# Substitutions in a nanobody against dihydrofolate reductase

The target is dihydrofolate reductase, an enzyme of folate metabolism, from a Planctomycetota bacterium. The site is a surface of strands and loops that mixes hydrophobic and acidic side chains. All complexes here are computer models, and every binding outcome is a prediction drawn from them.

Target sequence: MDFSIIVAMDEKGGIGKDGGLPWKLSKDMKHFRETTIGEGNNTVIMGRKTWDSIPDKFRPLPNRKNIVLSRQENLILPKNTQLAHSLNQALEQTRHNGEVFVIGGGAIYQEALNHPACKTVYLTAVHASFDCDTFFLPDESKWTLVSDSPIQEENNLHFSFCVYRA

Starting nanobody: QVQLVESGGGLVQPGGSLRLSCVDSRSIKGIISWNWYRQAPGKERELVAALLSSGRTEYADSVKGRFTISRDNAKNTVYLQMRDLKPEDTAVYYCNLFLFLSRSGGPWGQGTQVTVSS

Backbone model:
Amino acid sequence: MDFSIIVAMDEKGGIGKDGGLPWKLSKDMKHFRETTIGEGNNTVIMGRKTWDSIPDKFRPLPNRKNIVLSRQENLILPKNTQLAHSLNQALEQTRHNGEVFVIGGGAIYQEALNHPACKTVYLTAVHASFDCDTFFLPDESKWTLVSDSPIQEENNLHFSFCVYRA
Amino acid sequence: QVQLVESGGGLVQPGGSLRLSCVDSRSIKGIISWNWYRQAPGKERELVAALLSSGRTEYADSVKGRFTISRDNAKNTVYLQMRDLKPEDTAVYYCNLFLFLSRSGGPWGQGTQVTVSS
Repeated sequence: MDFSIIVAMDEKGGIGKDGGLPWKLSKDMKHFRETTIGEGNNTVIMGRKTWDSIPDKFRPLPNRKNIVLSRQENLILPKNTQLAHSLNQALEQTRHNGEVFVIGGGAIYQEALNHPACKTVYLTAVHASFDCDTFFLPDESKWTLVSDSPIQEENNLHFSFCVYRA
Repeated sequence: QVQLVESGGGLVQPGGSLRLSCVDSRSIKGIISWNWYRQAPGKERELVAALLSSGRTEYADSVKGRFTISRDNAKNTVYLQMRDLKPEDTAVYYCNLFLFLSRSGGPWGQGTQVTVSS
């Protein structure tokens, strides 16, 4: 039951500040949506804080099975959203014919990076430095670059899309 | 800790050329891109050129056609060849590595001054 991480990070490995992104990149949001939706049978796994950060009208994320990680037994979730108490429990709930993406936040990303079933990282590399408080910390010895995109530019920021495989 | 050392700056007349070098004292893995930035007095640091690990290159519009980024893997050295230099190219030039590695971002060099004046 292999799964992927999808993440955007700055030059310091920063992925967030105060529960949000320090950048606003519509091209990255489109990339995220298209990658995680794929053919429509995919699952996204996220921590409670990431779930809470999505505005109510946009959650659950459409056209994807949403799984929220929380130790809270009585968490109230919409009908099309499932609760799991661990990453392994979430993986047992996924569809065998779809792709699975861990979409944050920071603690869940670190758990995912250490998981033997984590095989792919979809990375947006943002060529700038921000004052982030949350970081993505891969062990580069496990990961090989498979592809990258040309550098994009939006809002005076440069970024590229990279794919790494274990 | 990785250290980056820039060299090759100096004083040059308009229309002249310089070749900047950036040497990595240790071999580094997990590089997303090698970058050259510059910072003129009173201005923000700006990306001038990037060499992605795939071999793709990108340049700021202000230097396209005049600057070329390249790398010599055997020497662990990244170059910025600057041609047809203009007074507006005057700045401190920095090299930087963007790493797919946790911790502190990629290392930055100390910078090398380029001054273009008659």

Numbering is sequential along each chain, not by an antibody scheme. The binder's CDR3 lies against the target around Ala125 and Trp143, and its CDR2 along target residues Asp148 to Ile151. Each mutant is built on and compared with the reference, the best design so far.

## S53I

S53I in CDR2 is predicted to be harmless. The serine only grazes target Leu145 and Asp148, while isoleucine packs against Leu145. This hydrophobic contact brings no clear gain, so the reference stands.

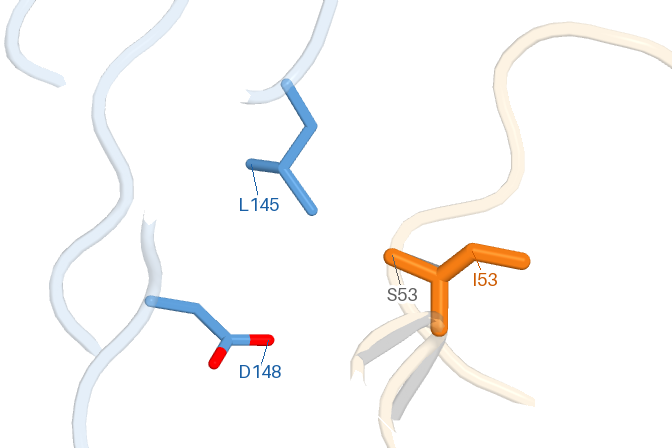
S53I beside target Leu145 and Asp148, with the old side chain gray, the new one orange and target residues blue, as in all close-ups. Only one of the repeated predictions is pictured each time, with dashes for its possible hydrogen bonds; the text counts only contacts that most of the models share.

## N35D + S54T

With N35D + S54T, the modelled interaction gets much weaker, and no reliable pose emerges. Aspartate in CDR1 may be repelled by target Glu11, or threonine's methyl may disturb the CDR2 serine's hydrogen bond to target Asp148.

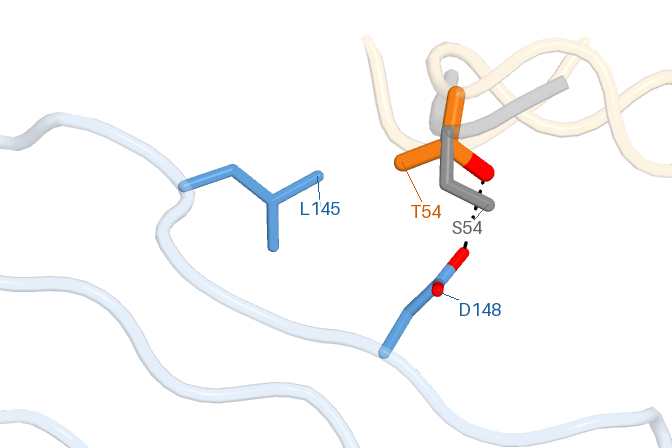
S54T near target Leu145 and Asp148.

## G30Y + R56K

G30Y + R56K is predicted to be tolerated, without displacing the reference. Tyrosine in CDR1 adds packing and a backbone hydrogen bond at target Ser141. Lysine in CDR2, also long and positive, keeps arginine's salt bridge to target Asp148.

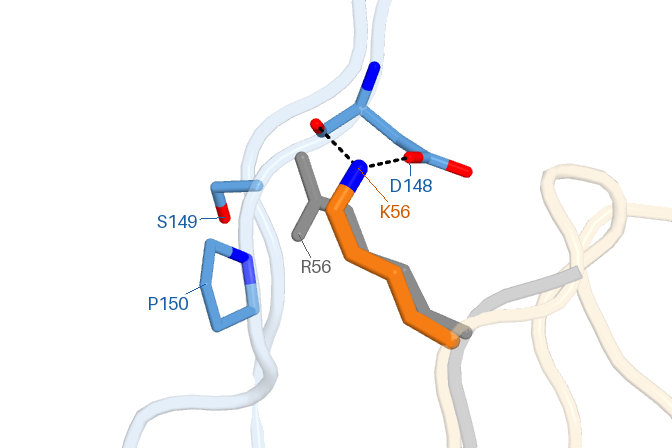
R56K with target Asp148, Ser149 and Pro150.

## R56K + F100W

The R56K + F100W mutant is far less likely to bind, by the model, and finds no convincing pose. Since lysine was just tolerated, suspicion falls on tryptophan. It may be too bulky for the hydrophobic pocket where binder Phe100 meets target Val121, Leu123, Pro138, Trp143 and Tyr164.

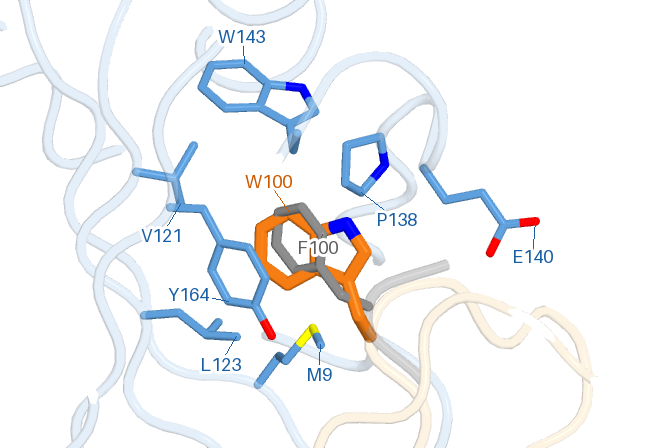
F100W among target Leu123, Pro138, Trp143 and Tyr164.

## L52N + L101I

L52N + L101I leaves the modelled interaction about level. Asparagine in CDR2 still touches target Ile151 and adds a hydrogen bond to the target Ser149 backbone, but binder Arg56 loses its salt bridge. Isoleucine in CDR3, like leucine, rests against target Glu140. Neither is kept.

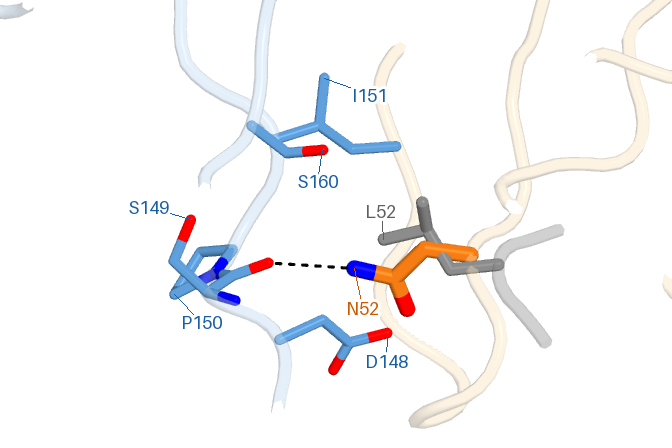
L52N near target Ser149 and Ile151.

## E58S

E58S in CDR2 is predicted to be advantageous and becomes the reference. Both side chains pack against target Ile151, and binder Phe100 loses touch with target Phe136, so contacts do not explain the gain. Removing a negative charge near an acidic surface may help.

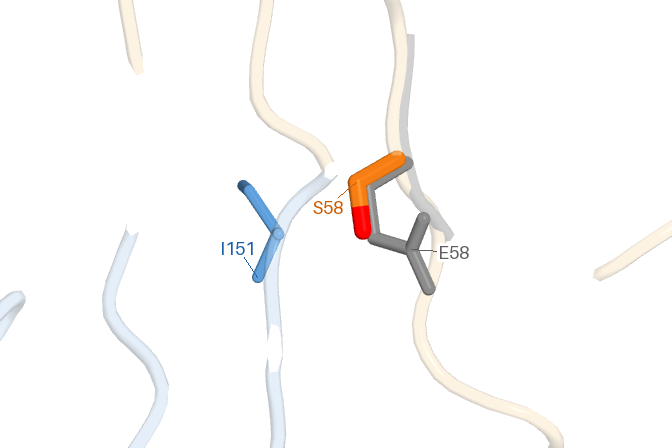
E58S beside target Ile151.

## L101I

On its own, L101I makes no real difference to predicted binding and is dropped. Binder Phe100 regains target Phe136, but either isomer at position 101 simply sets a hydrocarbon against target Glu140.

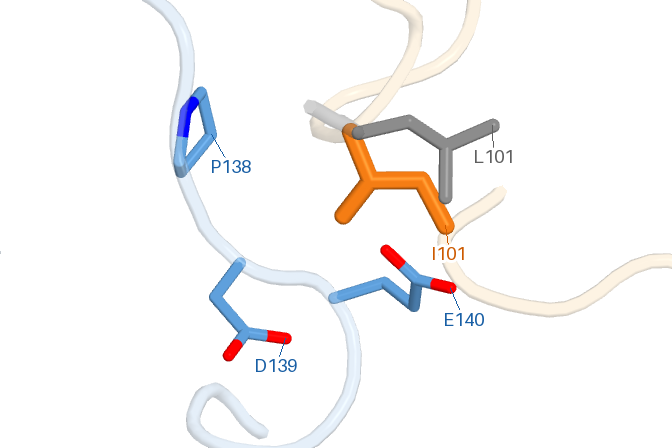
L101I near target Pro138, Asp139 and Glu140.

## L52Y + S53N

L52Y + S53N is predicted to be highly damaging. Tyrosine keeps leucine's contact with target Ile151, reaches target Ser160 and hydrogen-bonds to target His127, while asparagine, like serine, only skims target Leu145. These contacts do not account for the loss, though the large ring might strain CDR2.

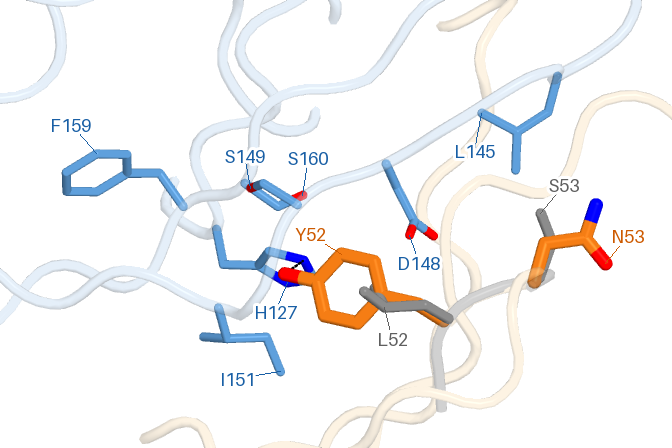
L52Y + S53N near target His127, Leu145, Ile151 and Ser160.

## I32V + F98Y

After I32V + F98Y, the modelled interaction is essentially unchanged, as is the reference. The shorter valine in CDR1 loosens packing on target Ala125. Tyrosine in CDR3 preserves phenylalanine's packing and adds hydrogen bonds to the backbone of target Met9, Asp10 and Val126. The effects may offset each other.

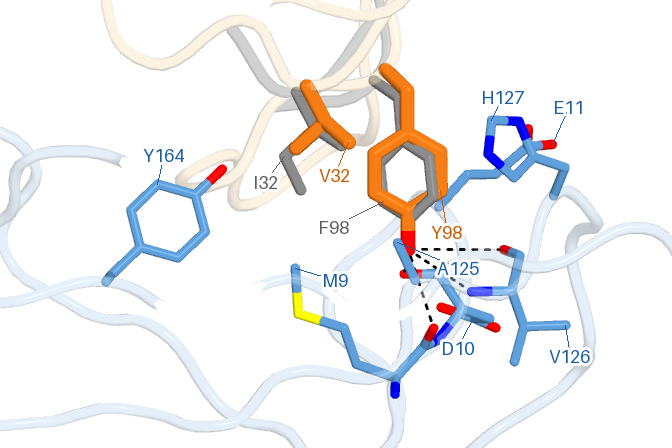
I32V + F98Y with target Met9, Asp10, Ala125 and Val126.

## L101S + S104G

The modelled interaction gets stronger with L101S + S104G, and both CDR3 substitutions are carried forward. Ser101 trades leucine's contact with target Glu140 for packing and a backbone hydrogen bond at target Pro138. A small hydroxyl plausibly suits this spot. Position 104 still just brushes target Lys12, but glycine's flexibility could contribute too.

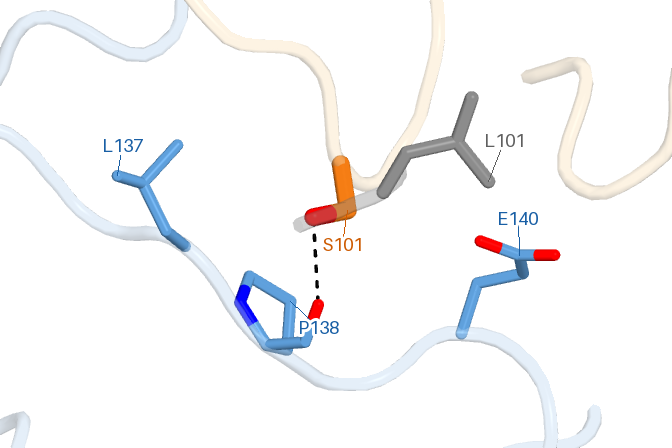
L101S near target Leu137, Pro138 and Glu140.

## G30D + F100R

G30D + F100R is predicted to be very harmful, leaving no trustworthy pose. Arginine would bring charge into the hydrophobic pocket that binder Phe100 fills, and aspartate would sit near target Glu140. Either could be costly.

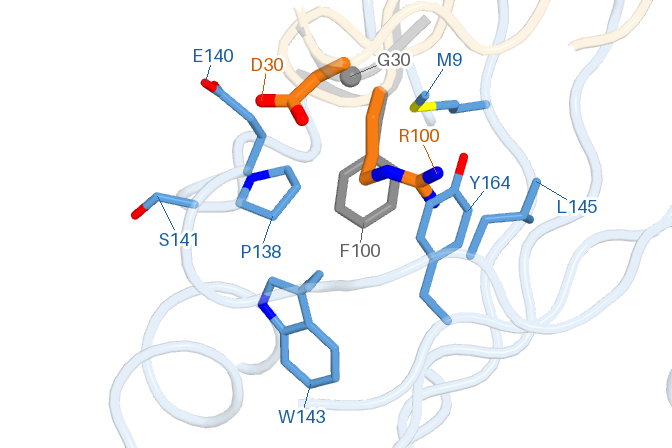
G30D + F100R laid onto the reference's pose, near target Glu140, Trp143 and Tyr164.

## F100W + S101D

By the model, F100W + S101D is less likely to bind. Tryptophan keeps phenylalanine's contacts and also reaches target Val121, though a bigger ring need not fit better. Aspartate loses serine's hydrogen bond to target Pro138, since a carboxylate cannot donate one, and adds negative charge near target Glu140.

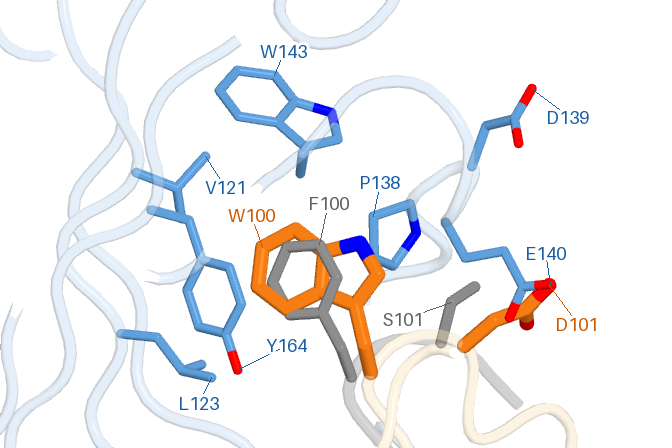
F100W + S101D with target Val121, Pro138, Glu140 and Trp143.

## F98E

F98E alone makes the modelled interaction far weaker, with no dependable pose. The phenylalanine ring lies across target Asp10, Glu11, Ala125, Val126 and His127. Glutamate probably forfeits that broad packing while being repelled by the acidic residues.

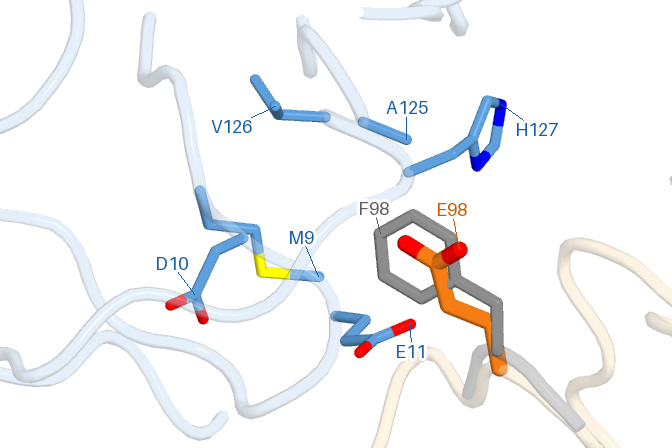
F98E among target Asp10, Glu11, Ala125 and His127.

## F98S + L99R

F98S + L99R is predicted to be severely damaging. Of the ring's target partners, serine retains only Glu11. Arginine, replacing a leucine that hardly touched the target, forms a salt bridge with its Glu140, while binder Ser101 lets go of target Pro138. The new bridge apparently cannot repay these losses.

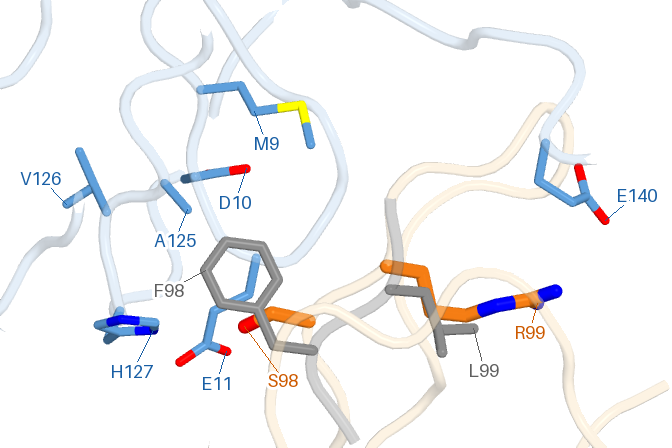
F98S + L99R near target Glu11, Ala125, His127 and Glu140.

## S53V + F100Y

S53V + F100Y weakens the modelled interaction. Valine packs on target Leu145, as the tolerated isoleucine did, which points toward tyrosine. That ring keeps phenylalanine's contacts, but its hydroxyl gains no hydrogen bond to the target and may sit poorly in a hydrophobic pocket.

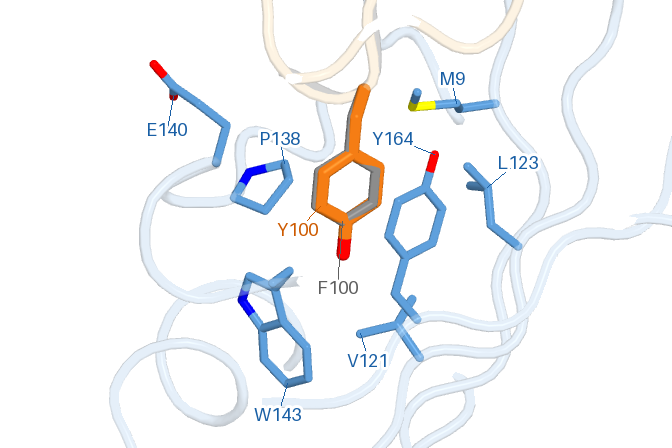
F100Y among target Leu123, Pro138, Trp143 and Tyr164.

## R56K + S101R

R56K + S101R is predicted to be harmless, and the reference stays. Lysine again preserves the salt bridge to target Asp148. Arg101 gives up serine's hydrogen bond and leans on target Glu140, but binder Ser102 now bonds backbone to backbone with target Pro138, perhaps compensating.

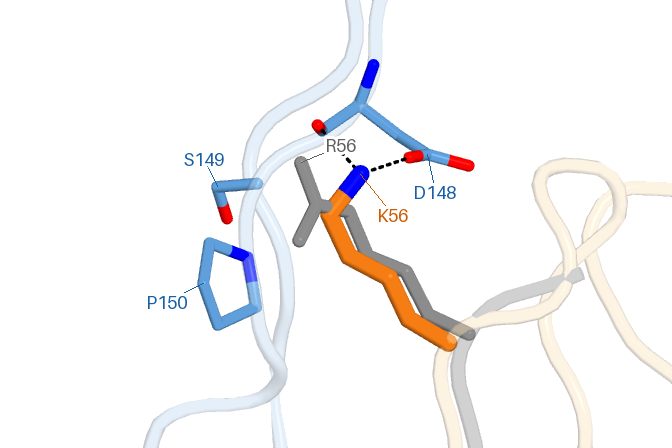
R56K beside target Asp148, Ser149 and Pro150.

## I28Y + I31V

The I28Y + I31V mutant is more likely to bind, by the model, and becomes the reference. Neither CDR1 position holds a steady contact with the target before or after, so any explanation, such as a better-supported loop, is conjecture.

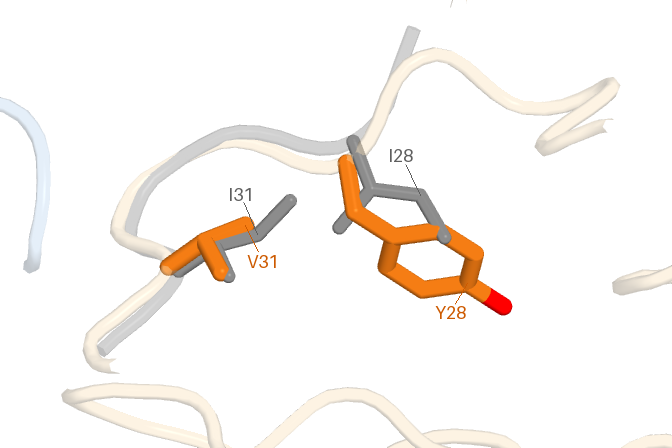
I28Y + I31V, with no target residue close enough to be drawn.

## The resulting design

The best design carries I28Y + I31V + E58S + L101S + S104G. It is predicted to bind much better than the starting nanobody, with a confidently modelled interface.

Final nanobody: QVQLVESGGGLVQPGGSLRLSCVDSRSYKGVISWNWYRQAPGKERELVAALLSSGRTSYADSVKGRFTISRDNAKNTVYLQMRDLKPEDTAVYYCNLFLFSSRGGGPWGQGTQVTVSS

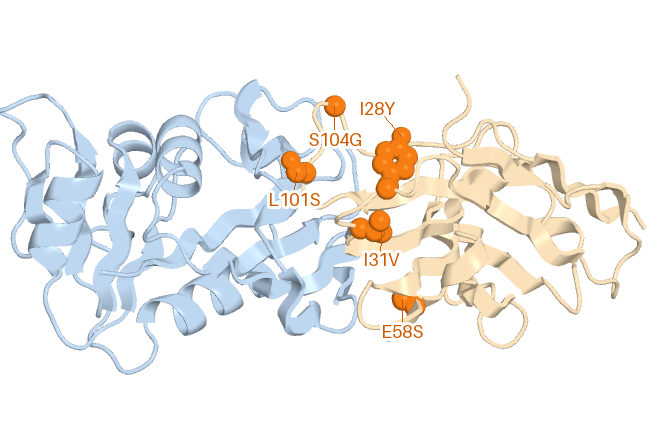
The final complex, with the target pale blue, the binder pale orange and side chains that differ from the start as orange spheres.

## What this target wants

The predictions favor two aromatic anchors in CDR3. Binder position 98 needs a flat ring over target Ala125 to His127, with phenylalanine or tyrosine tolerated. Position 100 does best with phenylalanine in the pocket by target Leu123, Trp143 and Tyr164. Every mutant that replaced it fared worse, although each carried another substitution.

In CDR2, the models favor a hydrogen-bonding Ser54 and arginine or lysine at position 56, both facing target Asp148, along with a modestly sized residue at 52 and serine at 58 against target Ile151. Serine at binder position 101 suits the target Pro138 backbone, though arginine also appears tolerated. Binder Ile32, Tyr37 and Leu47 complete the interface at target Ala125, Glu11 and His158, respectively.

The predictions argue against small or acidic residues at 98, probably against a bulky ring at 52, and against added negative charge near the target's acidic side chains. Extra contacts alone do not ensure stronger predicted binding.